# Designing a small helical binder against the LtrA protein of *Streptomyces*

Near the end of the target's chain, on one of its helices, a phenylalanine holds its aromatic ring out where a binder can reach it. Rings like this are greasy and broad, and they usually prefer carbon-rich neighbors to water. The starting design, a 69-residue minibinder, set parts of two helices against it.

The target is LtrA, a group II intron-encoded protein from *Streptomyces*, and the sequence used may be only one domain of it. Proteins of this family help their introns splice and move to new DNA sites. Nothing here was measured in a laboratory: the structures and the binding effects are all computational predictions.

Target sequence: MGWGGGRFDDLYNFVADPGFLLVAWDRVRGNKGSRTAGVDGRTARSVEAGQGVEDFLGGLRSQLKDRSFRPLPVRERMIPKAGGKLRRLGIATVTDRVVQASLKLVLEPIFEGLRS

Starting binder sequence: DDEEDDAKIQFAKLLARAAVELIKEEGEESKDKIIKYVSKILGPSDFLKKHGFKSFSEVLEEAFEEEEE

Predicted complex (target, then binder):
């Protein structure tokens, strides 16, 4: 719909969908990078062992719904690559990885891949 | 206001990372379609220019240059 800033705000509501967050969580905890912590020192495993997934996702949903969610900086590392150049590696927090995965779910319908 | 715009740019960067993943899955031909779709969502995006990006396409190119775990 045609509300300028409102359309961007609608994205927060789509990302906050409990089903999307749950699917996003499952994808993040299964990824190869899931044991590497971002700047907050948390991993999917540490969330499961401590706070618990339900409380974690509920809090994240609340922050998305009230617009208080603030992504944290990635941890940056410079990795040598062939030719002597450096490549930038960005390590997001587990929270931000879940939001990223939920955003991917929002984008997927444009490819009819969700038709199936 | 400034805090909200900073959050918007960081959120847009997460969106770009999600788009990179999807492009890699669907193939490079999907890139223009994704850019068009995301640009409609973002609309006129003064916050992008405030942070040095001409458009979402430029945010996406930065995300392609990042390596992620």
């Amino acid at each position: 719909m045609g509300w300028g800033g409102g359309r961007f705000d609608d994205l927060y509501n789509f990302v906050a969908d409990p089903g999307f967050l749950l699917v996003a969580w499952d994808r993040v905890r299964g990824n190869k990078g899931s044991r590497t912590a971002g700047v907050d020192g948390r991993t999917a495993r540490s969330v499961e062992a401590g706070q618990g997934v339900e409380d974690f996702l509920g809090g994240l949903r609340s922050q998305l719904k009230d617009r208080s969610f603030r992504p944290l900086p990635v941890r940056e590392r410079m990795i040598p690559k062939a030719g002597g150049k450096l490549r930038r590696l960005g390590i997001a927090t587990v929270t931000d990885r879940v939001v990223q995965a939920s955003l991917k779910l929002v984008l997927e319908p444009i490819f009819e891949g969700l038709r199936s | 206001d400034d805090e909200e715009d900073d959050a918007k740019i960081q959120f847009a960067k997460l969106l770009a990372r999600a788009a990179v993943e999807l492009i890699k899955e669907e193939g490079e031909e999907s890139k223009d379609k994704i850019i068009k779709y995301v640009s409609k969502i973002l609309g006129p995006s003064d916050f992008l220019k405030k942070h040095g990006f001409k458009s979402f396409s430029e945010v996406l190119e930065e995300a392609f240059e990042e390596e992620e775990e």

The phenylalanine is the target's Phe111. Around it lie other greasy residues of the target, including Phe8, Leu11, Val99, Leu103, Leu107 and Leu114, with charged ones such as Lys104 and Arg87 among them. In the starting model, the binder's first helix supplied most of the contacts, notably through Phe11, Leu14, Leu15 and Leu22. Its second helix added Ile34 and Tyr37, and Glu67 in the C-terminal tail bridged to the target's Arg87. Each mutant below was compared with the incumbent, the best design up to that point.

## 1. Glutamate in place of Lys33

The first mutant carried glutamate in place of Lys33, on the binder's second helix. The substitution was predicted to be neutral, and the incumbent stayed. Lys33 had rested against the target's Phe111, while Glu33 leaned on Leu114 instead. Elsewhere, the binder's Arg17 picked up a hydrogen bond to the target's Gln100. Perhaps little changed because one charged side chain replaced another beside a greasy surface that has no special use for either charge.

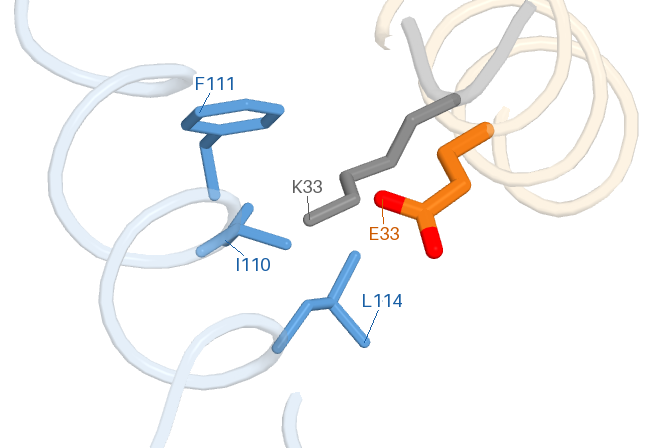
Close-up of glutamate (orange) in place of the binder's Lys33 (gray), with the target's Ile110, Phe111 and Leu114 in blue. In every panel, a dashed line is a polar contact in that particular model; a bond that most other predictions lack is treated as absent in the text.

## 2. Serine in place of Ala7

Next came serine in place of Ala7, near the start of the first helix. By the model, this mutant was neither more nor less likely to bind, so it was not carried forward. Ala7 had sat against the target's Arg70. Ser7 kept that contact and added hydrogen bonds to Arg70 and to the backbone of Phe69. New hydrogen bonds might be expected to help, but polar groups also give up water to form them, which may be why the gain did not show.

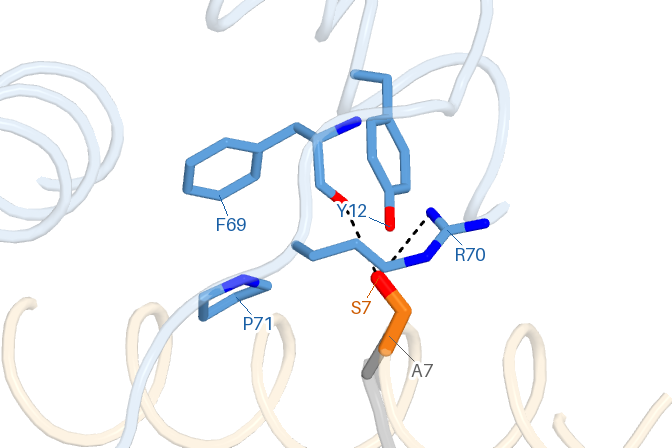
Close-up of serine in place of the binder's Ala7, with the target's Tyr12, Phe69, Arg70 and Pro71.

## 3. Isoleucine in place of Ala12

This mutant had isoleucine in place of Ala12, also on the first helix. It was a better predicted binder than the incumbent and took its place. Ala12 had made no lasting contact with the target, whereas Ile12 reached the ring of Phe8. The binder's Phe47, on the third helix, shifted from Phe8 to the target's Trp3. The likely reason for the gain is size: a larger greasy side chain could cover an aromatic ring that alanine was too short to meet.

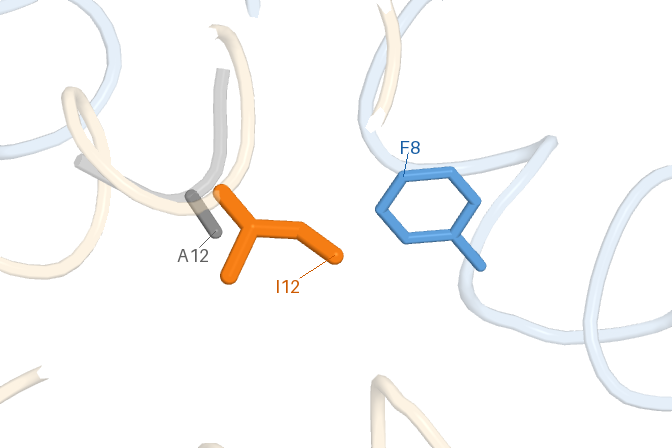
Close-up of isoleucine in place of the binder's Ala12, with the target's Phe8.

## 4. Asparagine in place of Leu15

Here asparagine stood in place of Leu15, one helical turn along from the first helix's Phe11. The substitution was computed to be unfavorable, and the incumbent was kept. Leu15 had nestled against the target's Leu103 and Leu107, but Asn15 held only the contact with Leu103. Asparagine's polar amide probably suits this leucine-lined surface poorly, since it gives up greasy contact and gets no hydrogen bond to the target in return.

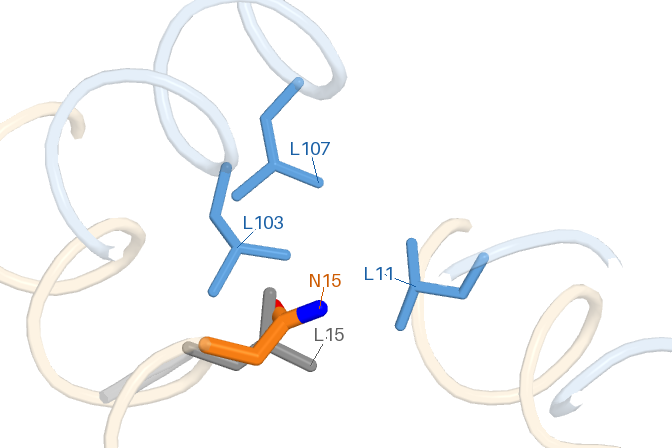
Close-up of asparagine in place of the binder's Leu15, with the target's Leu11, Leu103 and Leu107.

## 5. Glutamate in place of Lys33, with Ile12 present

Glutamate in place of Lys33 was tried again, now in the incumbent that carried Ile12. The effect was again predicted to be neutral, and the lysine remained. In this model Lys33 touched the target's Leu114, and Glu33 had no lasting contact at all. That the loss cost nothing suggests the lysine's contact was worth little, as might be expected of a charged side chain next to a leucine.

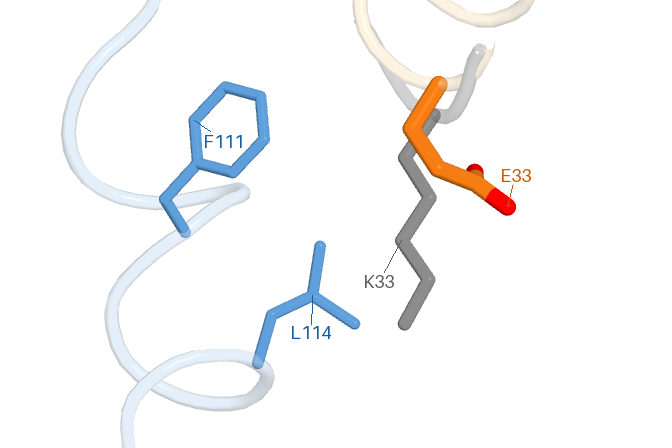
Close-up of glutamate in place of the binder's Lys33, with the target's Phe111 and Leu114.

## 6. Leucine in place of Ala7 and aspartate in place of Glu67

Two substitutions came together: leucine in place of Ala7 on the first helix, and aspartate in place of Glu67 in the C-terminal tail. The pair was expected to hurt binding, and neither was kept. Leu7 still lay against the target's Arg70. Glu67 had formed a salt bridge with Arg87, touched Leu89 and paired backbone to backbone with Arg88 and Gly90; Asp67 kept none of this. The binder's Phe11 also lost Val99, and its Leu14 lost Asp96. Aspartate has the same charge as glutamate but is shorter, which may have put Arg87 out of reach, though the mutant cannot show which substitution did the harm.

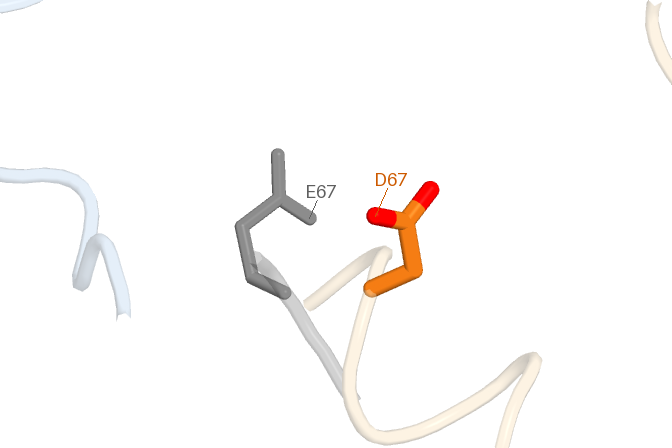
Close-up of aspartate in place of the binder's Glu67, with the old binder laid onto the new pose and no target residue close enough to be drawn.

## 7. Glutamine in place of Ile34 and leucine in place of Phe47

This mutant combined glutamine in place of Ile34, on the second helix, with leucine in place of Phe47, on the third. It was less likely to bind, by the model, and the incumbent stood. Gln34 still met the target's Phe111 and added Leu114, but Leu47 lost Phe47's contact with Trp3. The binder's Lys8 and Phe11 both came away from Phe8, while Phe11, Ile23 and Glu26 found new neighbors in Val15, Phe111 and Arg115. One plausible cost is the polar glutamine set against a greasy ring, but the two substitutions were not separated.

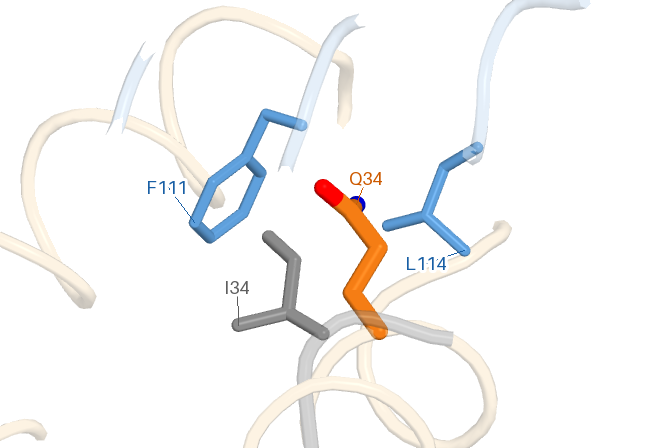
Close-up of glutamine in place of the binder's Ile34, with the old binder laid onto the new pose and the target's Phe111 and Leu114.

## 8. Glycine in place of Gln10 and leucine in place of Tyr37

Glycine in place of Gln10, on the first helix, was paired with leucine in place of Tyr37, on the second. Together they were computed to be favorable, and the mutant became the new incumbent. Gly10 only grazed the target's Pro71, which Gln10 had covered. Tyr37 had touched Leu107 and Ile110; Leu37 kept Ile110 and gained Phe111 and Leu114. Nearby, the binder's Leu15 reached Leu11 and its Val38 reached Leu107, although Glu21 lost its salt bridge with Lys104 and Leu22 lost Leu107 and Glu108. Leucine, with no hydroxyl to satisfy, seems a natural fit among greasy residues, but glycine's share in the result is unknown.

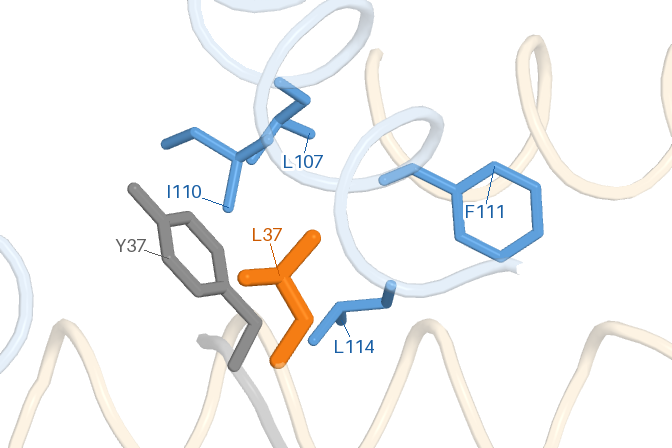
Close-up of leucine in place of the binder's Tyr37, with the target's Leu107, Ile110, Phe111 and Leu114.

## 9. Alanine in place of Glu26 and histidine in place of Glu67

Alanine replaced Glu26 near the end of the first helix, and histidine replaced Glu67 in the tail. The model saw no real difference in binding, so both glutamates stayed. Ala26 kept its contact with the target's Phe111 but lost the salt bridge to Arg115. His67 lost every lasting contact Glu67 had made, including the bridge to Arg87. In partial exchange, the binder's Glu21 regained its salt bridge with Lys104, and the backbone of Glu3 formed a hydrogen bond to Arg70. These gains may have offset the losses, but the contacts alone do not settle it.

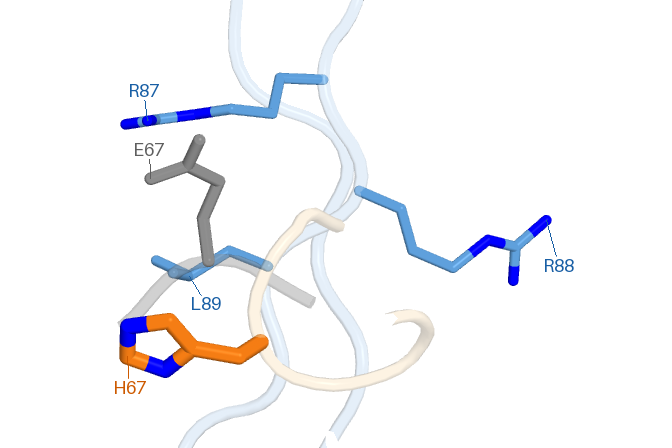
Close-up of histidine in place of the binder's Glu67, with the target's Arg87, Arg88 and Leu89.

## 10. Arginine in place of Lys49

Arginine was placed where Lys49 had been, on the third helix. The substitution was predicted to make no difference, and the incumbent was unchanged. Neither side chain had a lasting contact with the target. A swap that keeps the positive charge, at a position away from the interface, would be expected to matter little.

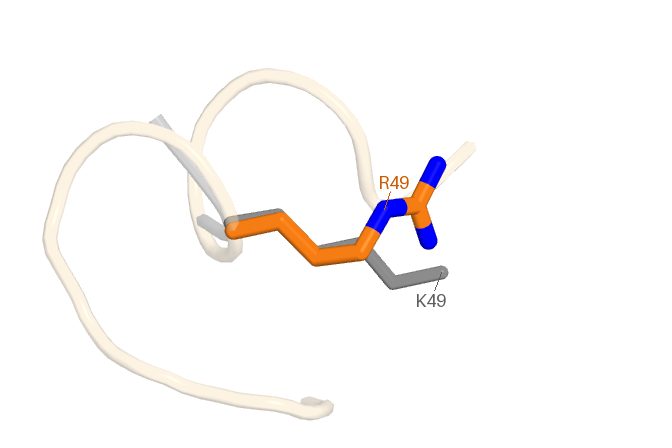
Close-up of arginine in place of the binder's Lys49, with no target residue close enough to be drawn.

## 11. Aspartate in place of Arg17 and leucine in place of Glu67

Aspartate in place of Arg17, on the first helix, was joined by leucine in place of Glu67. This mutant was a poorer predicted binder, and the incumbent held. Arg17 had made hydrogen bonds to the target's Gln100 and to the backbone of Gly90; Asp17 merely rested against Gln100. Leu67 lost all of Glu67's contacts, and the neighboring tail residues Glu66, Glu68 and Glu69 each lost one too. A leucine cannot replace a salt bridge to Arg87, which may be part of the cost, but the change at Arg17 could be equally responsible.

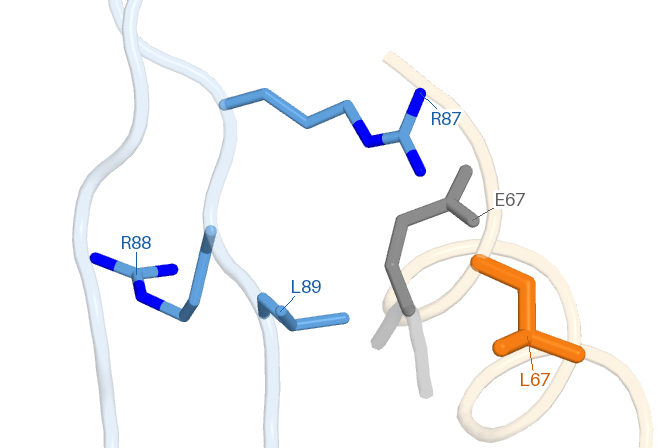
Close-up of leucine in place of the binder's Glu67, with the target's Arg87, Arg88 and Leu89.

## 12. Alanine in place of Ser30

Alanine took the place of Ser30, at the start of the second helix. The outcome was predicted to be neutral, and serine was retained. Both side chains lay against the target's Phe111, and the only other change was that the binder's Glu67 lost touch with Leu89. Serine and alanine are close in size, and the serine had made no hydrogen bond to the target, so there was probably little to win or lose.

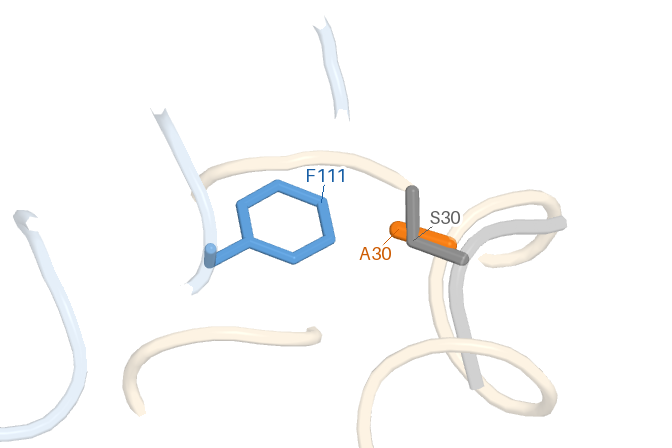
Close-up of alanine in place of the binder's Ser30, with the target's Phe111.

## 13. Lysine in place of Arg17 and methionine in place of Glu69

Lysine in place of Arg17 was combined with methionine in place of Glu69, the binder's last residue. Predicted binding was essentially unchanged, and neither substitution was adopted. Lys17 stayed beside the target's Gln100 but lost both of arginine's hydrogen bonds. Met69 kept Gly33 and Leu89 while giving up Thr36, to which Glu69 had been hydrogen-bonded. Glu66 and Glu67 each lost a contact as well. Methionine's greasy chain may suit Leu89 well enough to repay the lost hydrogen bond, though the contact changes do not prove it.

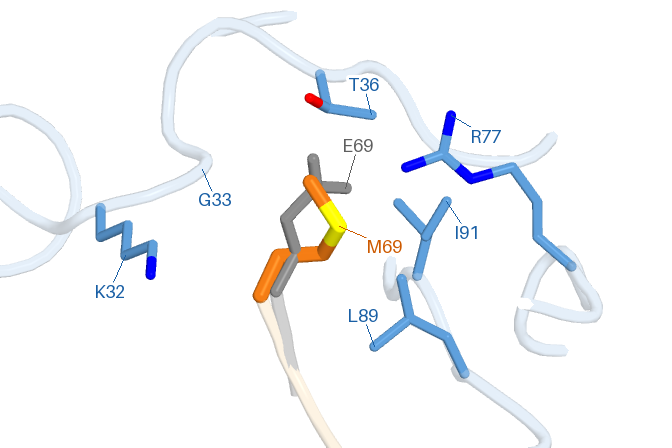
Close-up of methionine in place of the binder's Glu69, with the target's Lys32, Gly33, Thr36, Arg77, Leu89 and Ile91.

## 14. Histidine in place of Ala19 and lysine in place of Glu68

Histidine replaced Ala19 on the first helix, and lysine replaced Glu68 in the tail. The pair was predicted to be strongly deleterious, and the incumbent remained. Ala19 had only skimmed the target's Leu107, and Glu68 had made a hydrogen bond to Gln100. For the mutant, the model gave no trustworthy placement against the target, so its contacts cannot be compared. The histidine is much bulkier than alanine and the lysine reverses a charge; either could be to blame.

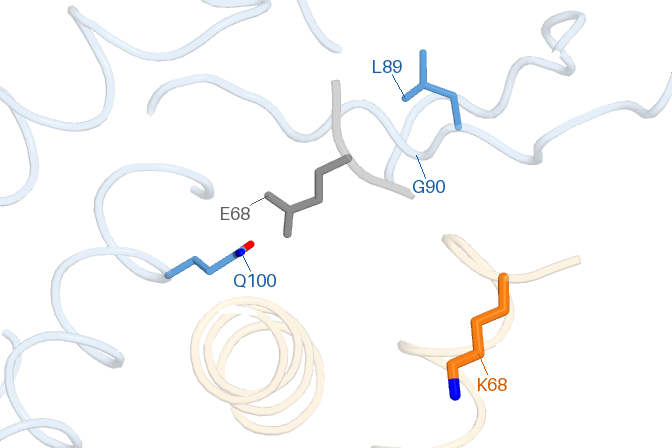
Close-up of lysine in place of the binder's Glu68, laid onto the earlier design's pose, with the target's Leu89, Gly90 and Gln100.

## 15. Lysine in place of Glu3 and asparagine in place of Glu26

Lysine stood in place of Glu3 and asparagine in place of Glu26, at opposite ends of the first helix. The mutant was about as likely to bind as the incumbent, by the model, and was set aside. Lys3, like Glu3, was only marginally in contact with the target's Arg70. Asn26 kept Phe111 but, having no charge, lost the salt bridge with Arg115. The binder's Glu21 bridged to Lys104 and its Leu22 touched Leu107, while Leu37 lost Leu114. Such gains may have balanced the missing bridge.

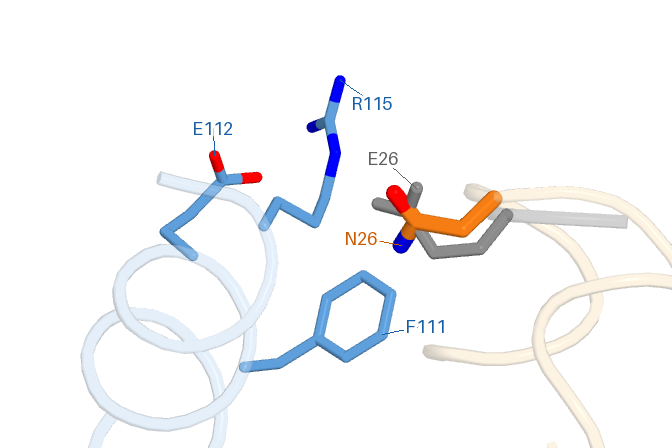
Close-up of asparagine in place of the binder's Glu26, with the target's Phe111, Glu112 and Arg115.

## 16. Glutamate in place of Lys33, with Gly10 and Leu37 present

The Lys33 substitution returned, glutamate again, in the incumbent that now also carried Gly10 and Leu37. It was once more computed to be neutral, and lysine stayed. Both side chains only brushed the target's Phe111. With so slight a contact on either side, the sign of the charge seems to have had little to act on.

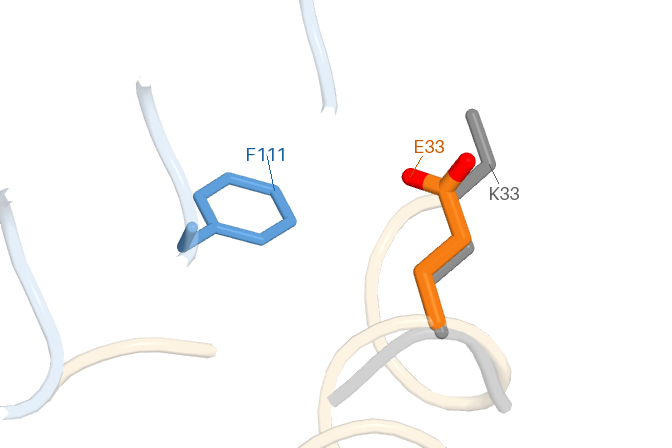
Close-up of glutamate in place of the binder's Lys33, with the target's Phe111.

## 17. Phenylalanine in place of Leu37 and tyrosine in place of Glu67

Phenylalanine in place of Leu37 came with tyrosine in place of Glu67. The two were expected to hurt, and the incumbent kept its leucine and glutamate. Phe37 touched the target's Leu107 and Ile110 but lost Phe111 and Leu114. Tyr67 made none of Glu67's contacts. Leu15, Val38 and Glu66 on the binder each lost a neighbor, although Ala18, Glu21 and Leu22 each gained one. Tyrosine has no negative charge to offer Arg87, which may have contributed, but the change at Leu37 may have done so too.

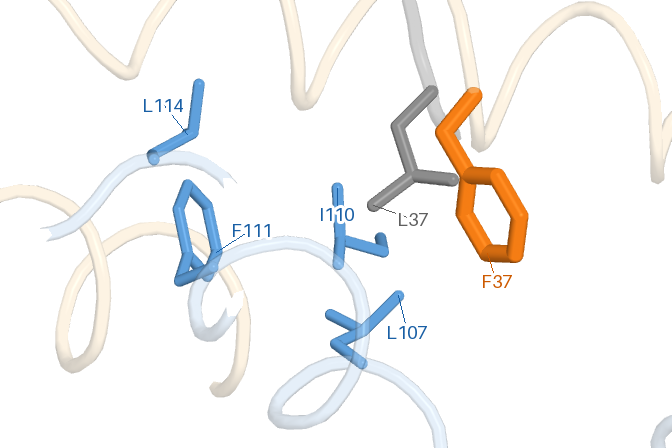
Close-up of phenylalanine in place of the binder's Leu37, with the target's Leu107, Ile110, Phe111 and Leu114.

## 18. Glutamine in place of Glu4 and aspartate in place of Glu69

Glutamine replaced Glu4 on the first helix, and aspartate replaced Glu69 at the end of the tail. The change was predicted to be neutral, and the incumbent was left as it was. Gln4 stayed at the margin of the target's Arg70, just as Glu4 had. Asp69 kept its contact with Gly33 and its hydrogen bond to Thr36, but no longer reached Leu89. The shared negative charge may explain why the hydrogen bond survived the shorter side chain.

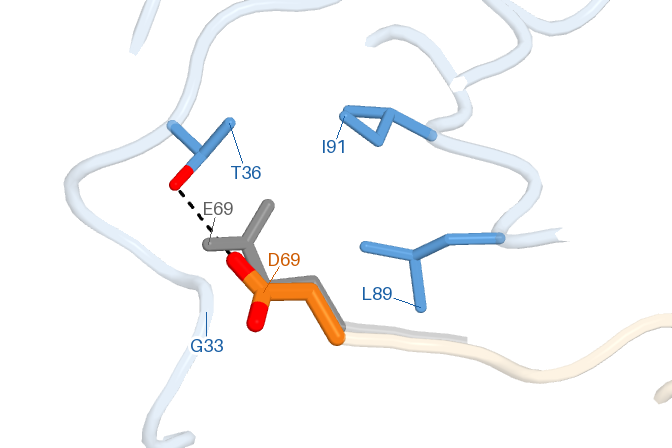
Close-up of aspartate in place of the binder's Glu69, with the target's Gly33, Thr36, Leu89 and Ile91.

## The final design

The best design was the incumbent set by the eighth mutant. It differs from the start by Gly10, Ile12 and Leu37, and it is predicted to be a far better binder than the starting design.

Final binder sequence: DDEEDDAKIGFIKLLARAAVELIKEEGEESKDKIIKLVSKILGPSDFLKKHGFKSFSEVLEEAFEEEEE

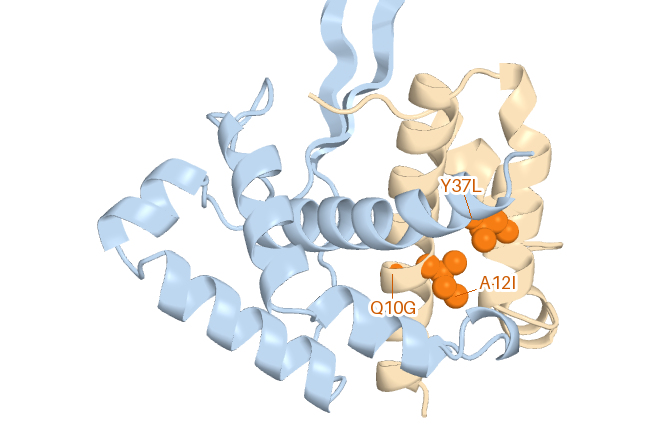
The whole final complex, with the target in pale blue, the binder in pale orange, and the side chains that differ from the start as orange spheres.

## What this target wants from a binder

The predictions favor a greasy face on the binder's first two helices. Position 12 gives the clearest positive lesson: isoleucine, tested alone, helped by reaching the target's Phe8. Position 15 gives the matching warning, because asparagine alone hurt where leucine had covered Leu103 and Leu107. Leucine also looks suitable at position 37, near Ile110, Phe111 and Leu114, and isoleucine at 34, against Phe111. Evidence at both is less certain, since every mutant there carried a second substitution.

In the tail, glutamate at position 67 is the safest choice, facing the target's Arg87. Aspartate, leucine and tyrosine all appeared in poorer mutants and histidine in a neutral one, always with a partner. At position 17, arginine is a sound default; lysine was tolerated in a pair, while aspartate appeared in a pair that hurt.

Other positions look forgiving. Either charge served at 33, serine matched alanine at 7, and alanine matched serine at 30. Position 26 tolerated losing its salt bridge, and position 69 accepted methionine or aspartate, though these last two were tested only in pairs.

What to avoid, on this evidence, is a polar side chain amid the target's leucines. Adding bulk at 19 while reversing the charge at 68 also looks risky: that pair brought the steepest predicted loss, and its two halves remain to be tested apart.